# A minibinder on the helical face of a DUF7079 protein

The binder covered a helical surface of a DUF7079 domain-containing protein from Gammaproteobacteria, where exposed tryptophan, phenylalanine and leucine side chains lay beside a group of arginines and a lysine.

Target sequence: MNAQQLVDERGDLWLALAPLWLDREPSERDYVRMVEVVERYDMTLNELEWMFRLEMAPVMSRHQLSIASEWRQFNDRKLMQQLVNHNMRLKGWRRKSWALFSGLTTMMVRHRWNALMNRVTVARGEQV

Starting 85-residue minibinder: NKKRLKAFEASLAAFFKELEEDDEDDDYDDDEDDDDGDFDEEDVEDQFKLAKAAFSKEEIAEILNKFKKYNSGYIKYLIKLYEKQ

This is the structural model for those sequences.
């Protein structure tokens, strides 16, 4: 998949979910907005979990290791470039090694992800 | 904590088991370590930082010593980073 295809297929999703890694807890309004964006994608909960673990967390955790409270100071263009660069190379050994570390890259925001996924699950049950 | 350490050790064991299967059982001689695009040093540096945030220095040493037996450029680089801190 080339860079433009990644932006087209994932870009809005990545930018909508990036606030999970800020130094403050998402509000209920934040979670409602995230669910609305997530539900634009035809992704299972397992696909969302591995997107979180592999597509986003390796990039986003670097900001927490450096200066977590300053994350929102970066513009969306810089973040998108970082995500695209990472995901263009996310295959073979790189994919395996980040899968190995996915428990650590997600550790600080796991509760936020679980809170989001619970809301996604409820939203999907309400569509019945 | 110990649950997180055990989970990470299990993941690392599975990772090296996978590498042994992918690396085939051929022992070809080559002039340099076969880390040709296998790992990115920036990635490993970030991964080491994550390990330091999650585990004590002693726990990291235990992990690295346990997996030192795998003749892996990845582990060798992690050990190098550990020794520099």
């Amino acid at each position: 998949m080339n860079a433009q295809q990644l932006v087209d297929e994932r870009g809005d999703l990545w930018l909508a979910l990036a606030p999970l890694w800020l130094d403050r807890e998402p509000s209920e309004r934040d979670y409602v907005r995230m669910v609305e964006v997530v539900e634009r994608y035809d992704m299972t909960l397992n696909e969302l979990e591995w997107m979180f673990r592999l597509e986003m967390a390796p990039v986003m955790s670097r900001h927490q290791l450096s200066i977590a409270s300053e994350w929102r100071q970066f513009n969306d263009r810089k973040l998108m470039q970082q995500l695209v660069n990472h995901n263009m190379r996310l295959k073979g050994w790189r994919r395996k090694s980040w899968a190995l570390f996915s428990g650590l890259t997600t550790m600080m925001v796991r509760h936020r992800w679980n809170a989001l996924m619970n809301r996604v699950t409820v939203a999907r049950g309400e569509q019945v | 904590n110990k649950k997180r350490l055990k989970a990470f050790e299990a993941s690392l064991a599975a990772f090296f088991k996978e590498l042994e299967e992918d690396d085939e059982d051929d022992d070809y001689d080559d002039d340099e370590d076969d880390d040709d695009g296998d790992f990115d040093e920036e990635d490993v540096e970030d991964q080491f930082k994550l390990a330091k945030a999650a585990f004590s220095k002693e726990e990291i040493a235990e992990i690295l010593n346990k997996f030192k037996k795998y003749n892996s450029g990845y582990i060798k680089y992690l050990i190098k980073l550990y020794e520099k801190q």

All structures and binding outcomes here came from computation, and none was measured. Each mutant was compared with the parent sequence, meaning the best design up to that point.

## Helix 1 and the loops

Lys3Glu + Lys17Glu + Glu20Lys reversed charges on the binder's helix 1, at positions with no steady target contact. Predicted binding was essentially unchanged, so the parent sequence stayed. The new side chains made no lasting contact either, which probably explained the tolerance.

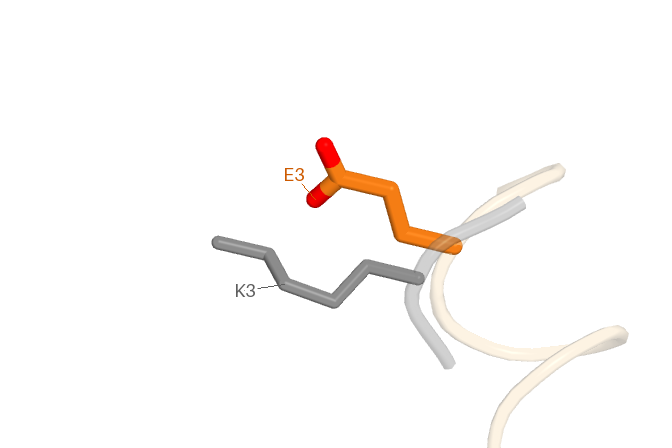
Lys3Glu, with no target residue near enough to draw; close-ups show old side chains in gray, new ones in orange and target residues in blue. Here and below, any dashes link polar atoms that lie close in one sampled model; the description keeps to bonds found in a majority of the models.

Leu12Ile + Asp38Asn + Phe55Asp changed residues that lay against the target's Leu100, Trp93 and Leu104, respectively. Predicted binding was sharply reduced, and the mutant had no reliable placement. A carboxylate beside the target's Leu104 was a plausible cause, since burying charge against hydrocarbon is costly.

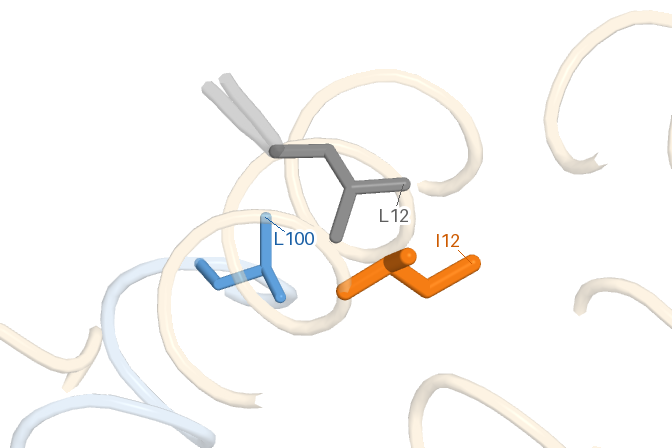
Leu12Ile beside target Leu100, with the mutant overlaid on the earlier pose.

In Asp43Leu + Phe55Trp + Tyr74Phe, the old aspartate had formed salt bridges to the target's Arg62 and Arg94 and a hydrogen bond to its Trp98. The aromatics had touched target Leu104 and Trp93. This greatly reduced predicted binding and left the pose uncertain. Leucine could supply none of the aspartate's polar bonds, making it the leading suspect.

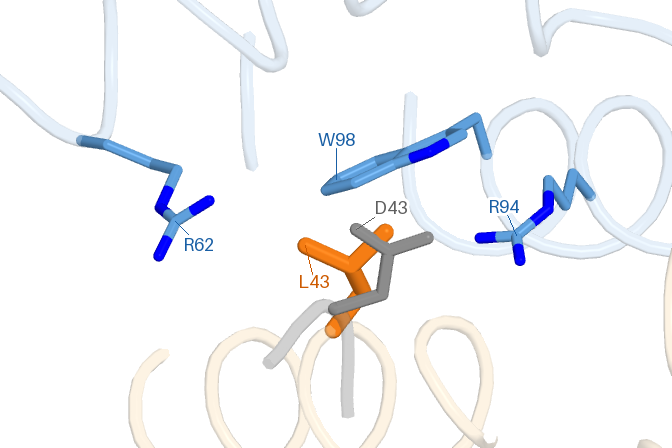
Asp43Leu with target Arg62, Arg94 and Trp98.

Ser11Phe + Phe39Met + Phe55Arg replaced a serine grazing the target's Leu100 and phenylalanines resting on its Trp93 and Leu104. Predicted binding was much reduced, with no dependable pose. Added bulk at position 11 or charge at 55 may have disturbed the nonpolar packing.

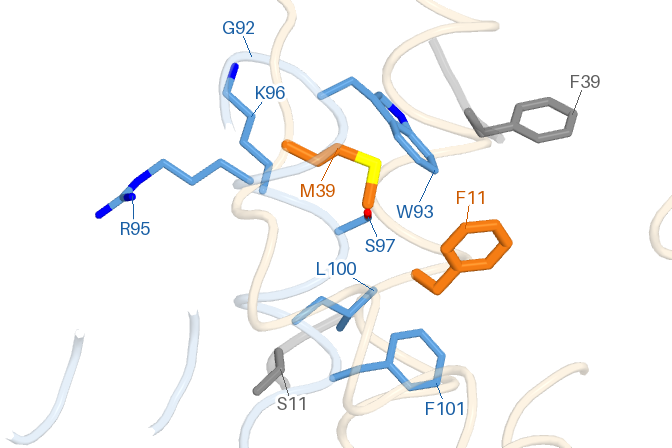
Ser11Phe and Phe39Met overlaid on the earlier pose, near target Trp93, Lys96, Leu100 and Phe101.

## The face from target Trp93 to Leu104

Leu12Met + Phe39Ile + Gln47His altered the leucine on target Leu100, the phenylalanine on target Trp93, and a helix 2 glutamine that hydrogen-bonded to target Ser97 and leaned on target Trp98 and Phe101. Predicted binding improved, and this mutant became the parent sequence.

Met12 and Ile39 kept their predecessors' partners, while His47 lay against the target's Ser97, Trp98 and Phe101 without the hydrogen bond. Binder Leu50 gained target Phe101, although binder Phe15 lost target Trp93 and binder Ala54 lost target Met107. A compact ring may have suited the aromatic surroundings, but the three edits could not be credited separately.

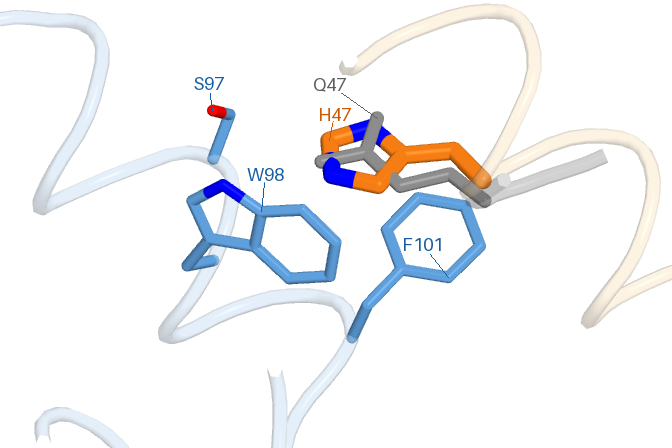
Gln47His against target Ser97, Trp98 and Phe101.

Next came Phe15Ser + Leu50Tyr + Ala54Met. Phe15 had covered the target's Lys96, Ser97 and Leu100, Leu50 its Leu65, Phe101, Leu104 and Thr105, and Ala54 its Leu104. Predicted binding was heavily reduced and no trustworthy pose emerged. The edits may have left a hollow under helix 1 while crowding helix 2.

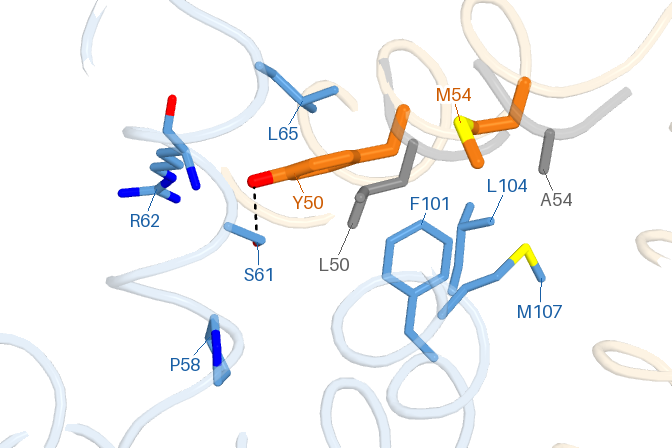
Leu50Tyr and Ala54Met near target Leu65, Phe101, Leu104 and Met107.

Phe8Met + Phe15Gln + Tyr28Asp removed the ring on the target's Leu100, Phe101 and Leu104, the ring on its Lys96, Ser97 and Leu100, and a loop tyrosine without steady contact. The result was greatly reduced predicted binding and an unresolved pose. Flexible chains probably covered this surface less well than flat rings.

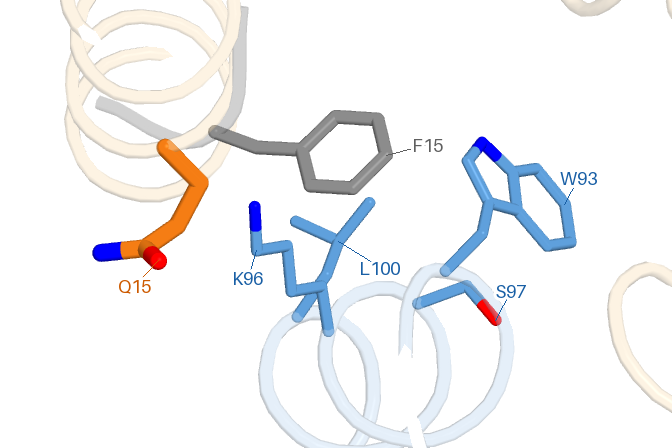
Phe15Gln overlaid on the earlier pose, with target Trp93, Lys96, Ser97 and Leu100.

## Around the target's basic residues

Glu18Lys + Asp43Thr + His47Tyr involved a glutamate brushing target Lys96, the aspartate bridging target Arg62 and Arg94, and the histidine on target Ser97, Trp98 and Phe101. Predicted binding was strongly reduced, and the binder could not be placed reliably. Losing two acids and adding a lysine likely matched this positive region poorly.

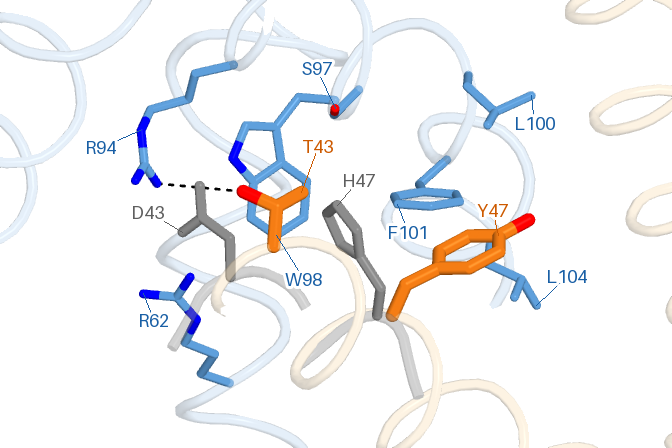
Asp43Thr and His47Tyr among target Arg62, Arg94, Ser97, Trp98 and Phe101.

Asp43Tyr + Ala53Val + Ala54Trp enlarged the arginine-bound aspartate and two alanines, one just reaching target Leu65 and the other touching target Leu104. A large reduction in predicted binding followed, without a credible pose. Lost salt bridges and overcrowding were both reasonable explanations.

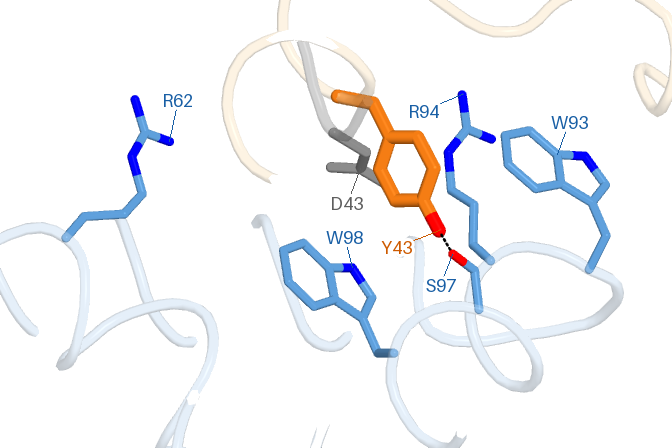
Asp43Tyr near target Arg62, Arg94 and Trp98.

Arg4Ala + Met12Asp + Glu18Ile changed contacts with the target's Met107, Leu100 and, marginally, Lys96. Predicted binding was severely reduced and the placement was uncertain. Aspartate at position 12 looked least suitable, because a leucine offers a charge nothing in return for shedding water.

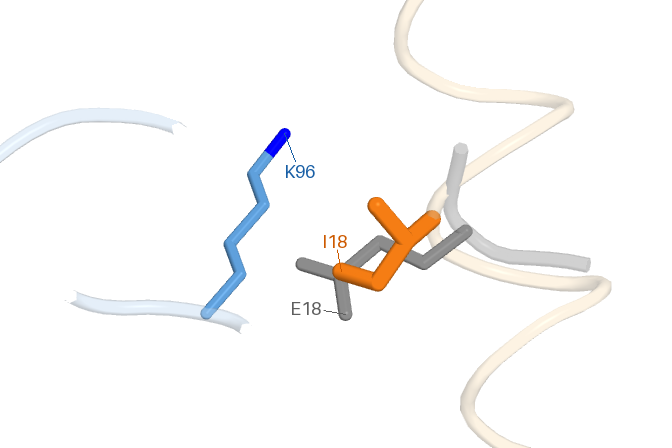
Glu18Ile beside target Lys96, overlaid on the earlier pose.

Phe15His + Asp43Glu + Ala53Leu swapped the ring over target Lys96, Ser97 and Leu100, the aspartate between target Arg62 and Arg94, and the alanine near target Leu65. Predicted binding was much reduced, again with no reliable pose. Keeping the charge at 43 did not preserve this mutant. Side-chain length may have mattered too, though the other edits could have been responsible.

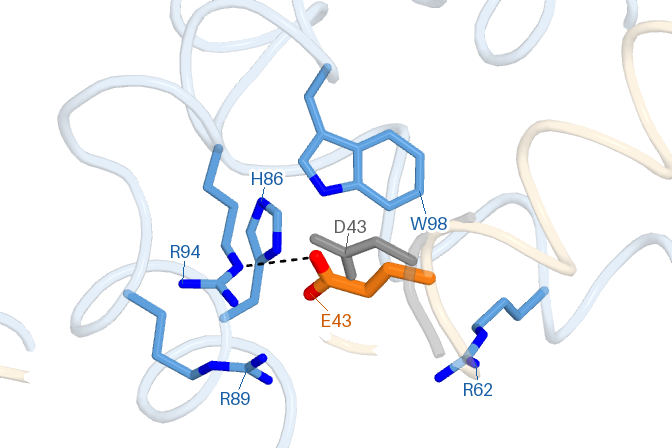
Asp43Glu with target Arg62, Arg89, Arg94 and Trp98.

In Arg4Phe + Glu18Gln + Asp43Gln, the old residues had touched target Met107, skimmed target Lys96, and bonded to target Arg62, Arg94 and Trp98, respectively. Predicted binding was reduced by a wide margin.

Phe4 reached the target's Leu104 and Met107, and Gln18 had no steady partner. Gln43 rested on target Arg94 and Trp98, hydrogen-bonding to the former's backbone and to target Ser97. Binder Glu42 picked up target Arg62, while binder Ala54 left target Leu104. Neutral hydrogen bonds apparently could not replace the aspartate's salt bridges.

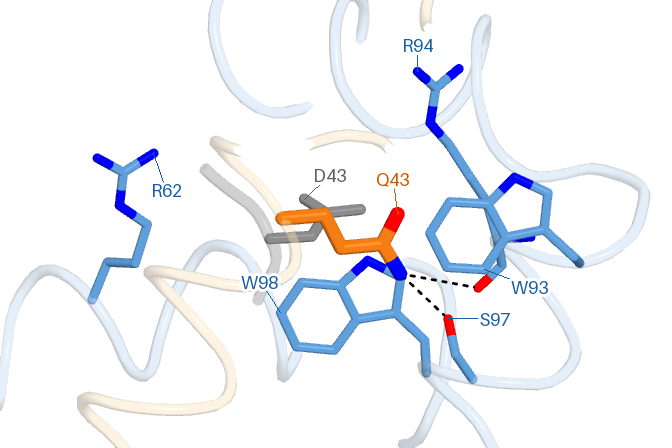
Asp43Gln with target Arg62, Arg94, Ser97 and Trp98.

Glu18Asp + Asp46Lys + Tyr74Glu edited the glutamate near target Lys96, an aspartate paired with target Arg62 and touching target Trp98, and the tyrosine on target Trp93. Predicted binding was sharply reduced, with no convincing pose. Lysine probably repelled the arginine, and the tryptophan would have lost an aromatic neighbour.

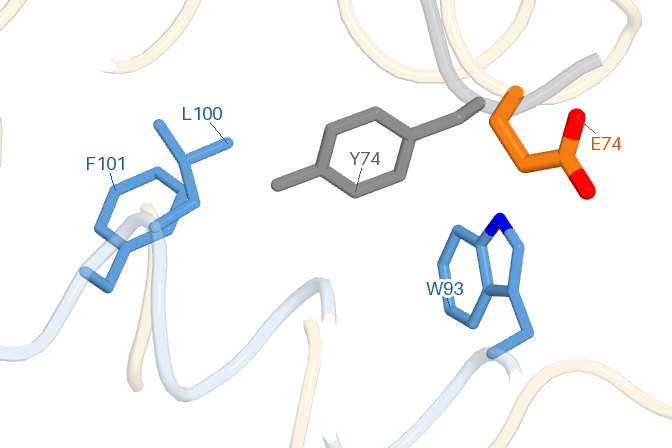
Tyr74Glu overlaid on the earlier pose, with target Trp93, Leu100 and Phe101.

## The surface around target Leu100 and Phe101

Phe8Met + Phe15Asp + Asp46Glu replaced both helix 1 rings flanking target Leu100 and lengthened the acid paired with target Arg62. This greatly reduced predicted binding.

Glu46 kept that salt bridge, but Met8 now touched the target's Gly103 and Leu104, and Asp15 paired with its Arg53. Binder Leu19 met target Lys96, and binder Tyr74 met target Ser97. The changed partners suggested that the binder had shifted once the rings were gone.

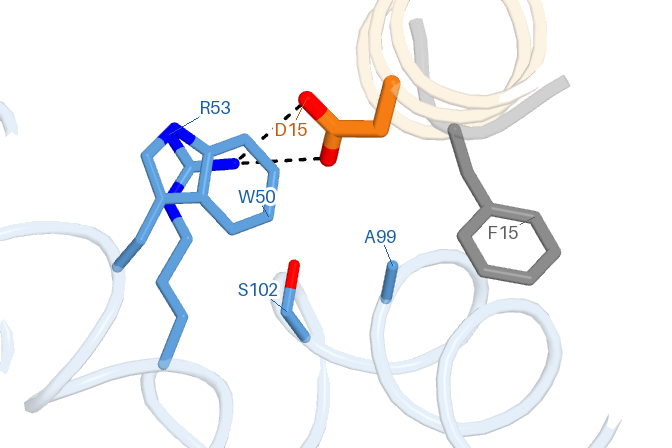
Phe15Asp with the old binder overlaid on the new pose, near target Trp50, Arg53, Ala99 and Ser102.

Arg4Lys + Ser11Arg + His47Phe altered residues touching target Met107, grazing target Leu100, and lying on target Ser97, Trp98 and Phe101. Predicted binding was strongly reduced and the pose was undetermined. Arginine may have fitted poorly beside the leucine, or position 47 may have lacked room for a six-membered ring, consistent with the tyrosine mutant.

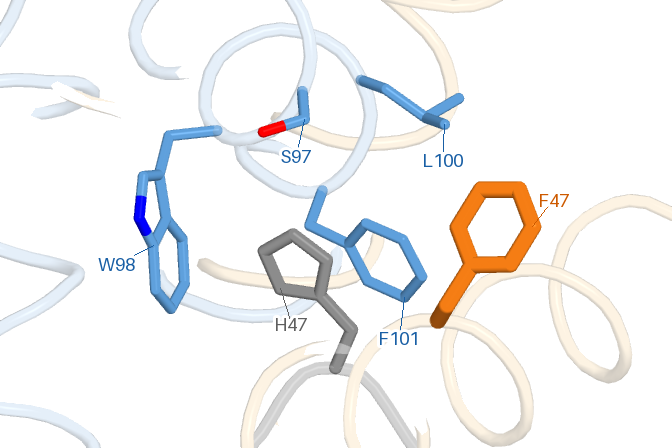
His47Phe overlaid on the earlier pose, with target Ser97, Trp98, Leu100 and Phe101.

Leu50Ile + Ala51Leu + Ile63Leu changed the leucine on the target's Leu65, Phe101, Leu104 and Thr105, an alanine just reaching its Leu104, and a helix 3 residue without steady contact. Predicted binding improved, and the edits passed into the parent sequence.

Ile50 lay on the target's Trp98, Phe101 and Leu104, Leu51 met its Phe101, and Leu63 still had no steady partner. Binder Arg4 regained target Leu104, while binder Phe15 and Leu19 reached target Trp93. Fuller nonpolar enclosure of target Phe101 was a likely reason, though no edit was tested alone.

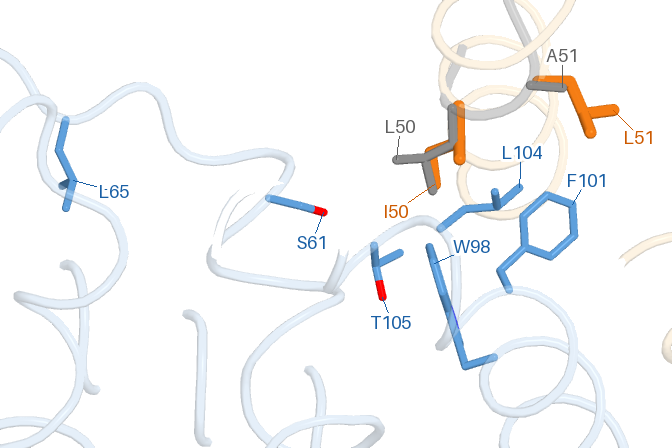
Leu50Ile and Ala51Leu near target Trp98, Phe101, Leu104 and Thr105.

Phe8Asn + Ile39Pro + Phe55Ile replaced the ring on target Leu100, Phe101 and Leu104, the isoleucine on target Trp93, and the loop ring on target Leu104. Predicted binding was heavily reduced.

Asn8 only grazed target Leu100, Pro39 hardly reached target Trp93, and Ile55 had no steady contact. Binder Arg4 lost target Leu104 and Met107, and binder Glu18 took over the salt bridge to target Lys96 from binder Asp22. The smaller side chains probably left too much nonpolar surface uncovered.

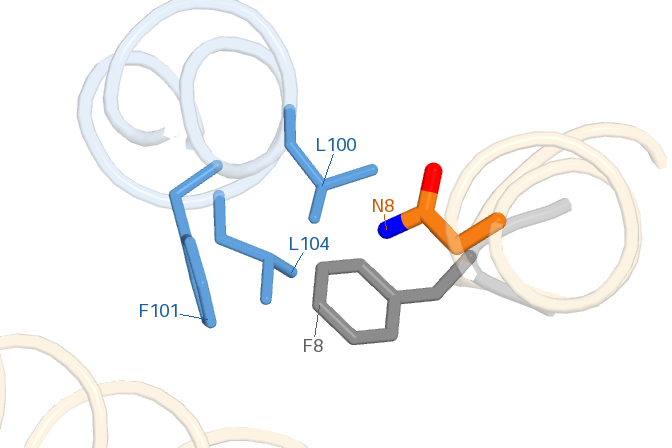
Phe8Asn with target Leu100, Phe101 and Leu104.

## What the target favored

The best design overall carried Leu12Met + Phe39Ile + Gln47His + Leu50Ile + Ala51Leu + Ile63Leu. Its predicted binding was improved over the start, and its modelled interface was confident.

Final sequence: NKKRLKAFEASMAAFFKELEEDDEDDDYDDDEDDDDGDIDEEDVEDHFKILKAAFSKEEIAELLNKFKKYNSGYIKYLIKLYEKQ

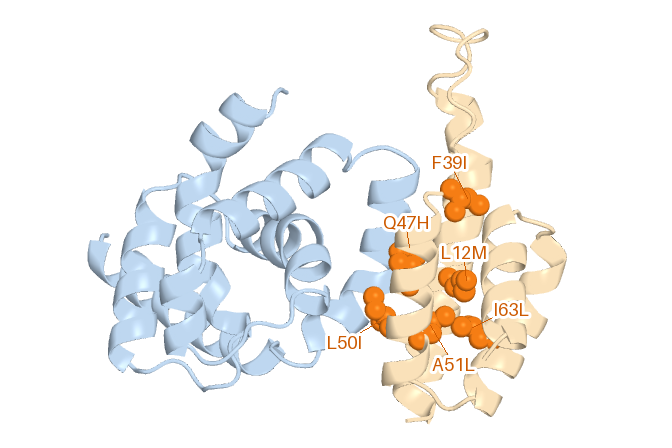
The final complex, with the target pale blue, the binder pale orange and side chains differing from the start as orange spheres.

Because edits came in groups, preferences at single positions remained inferences. The predictions favored broad nonpolar cover of the target's Leu100, Phe101 and Leu104, supplied by phenylalanines at binder positions 8, 15 and 55, medium-sized hydrophobic chains at 12, 50 and 51, and a small alanine at 54. Binder Phe15, Leu19, Ile39 and Tyr74 surrounded target Trp93, and a compact histidine at 47 suited target Ser97, Trp98 and Phe101.

At the basic edge, the predictions favored acids: binder Asp43 with target Arg94 and Trp98, Asp46 with target Arg62, Asp40 with target Arg89, and Asp22 with target Lys96. Every mutant that replaced binder Asp43, Phe8, Phe15 or Phe55 had greatly reduced predicted binding. The predictions also argued against charges on the nonpolar patch, positive residues facing the arginines, and extra bulk at binder positions 11, 53 and 54.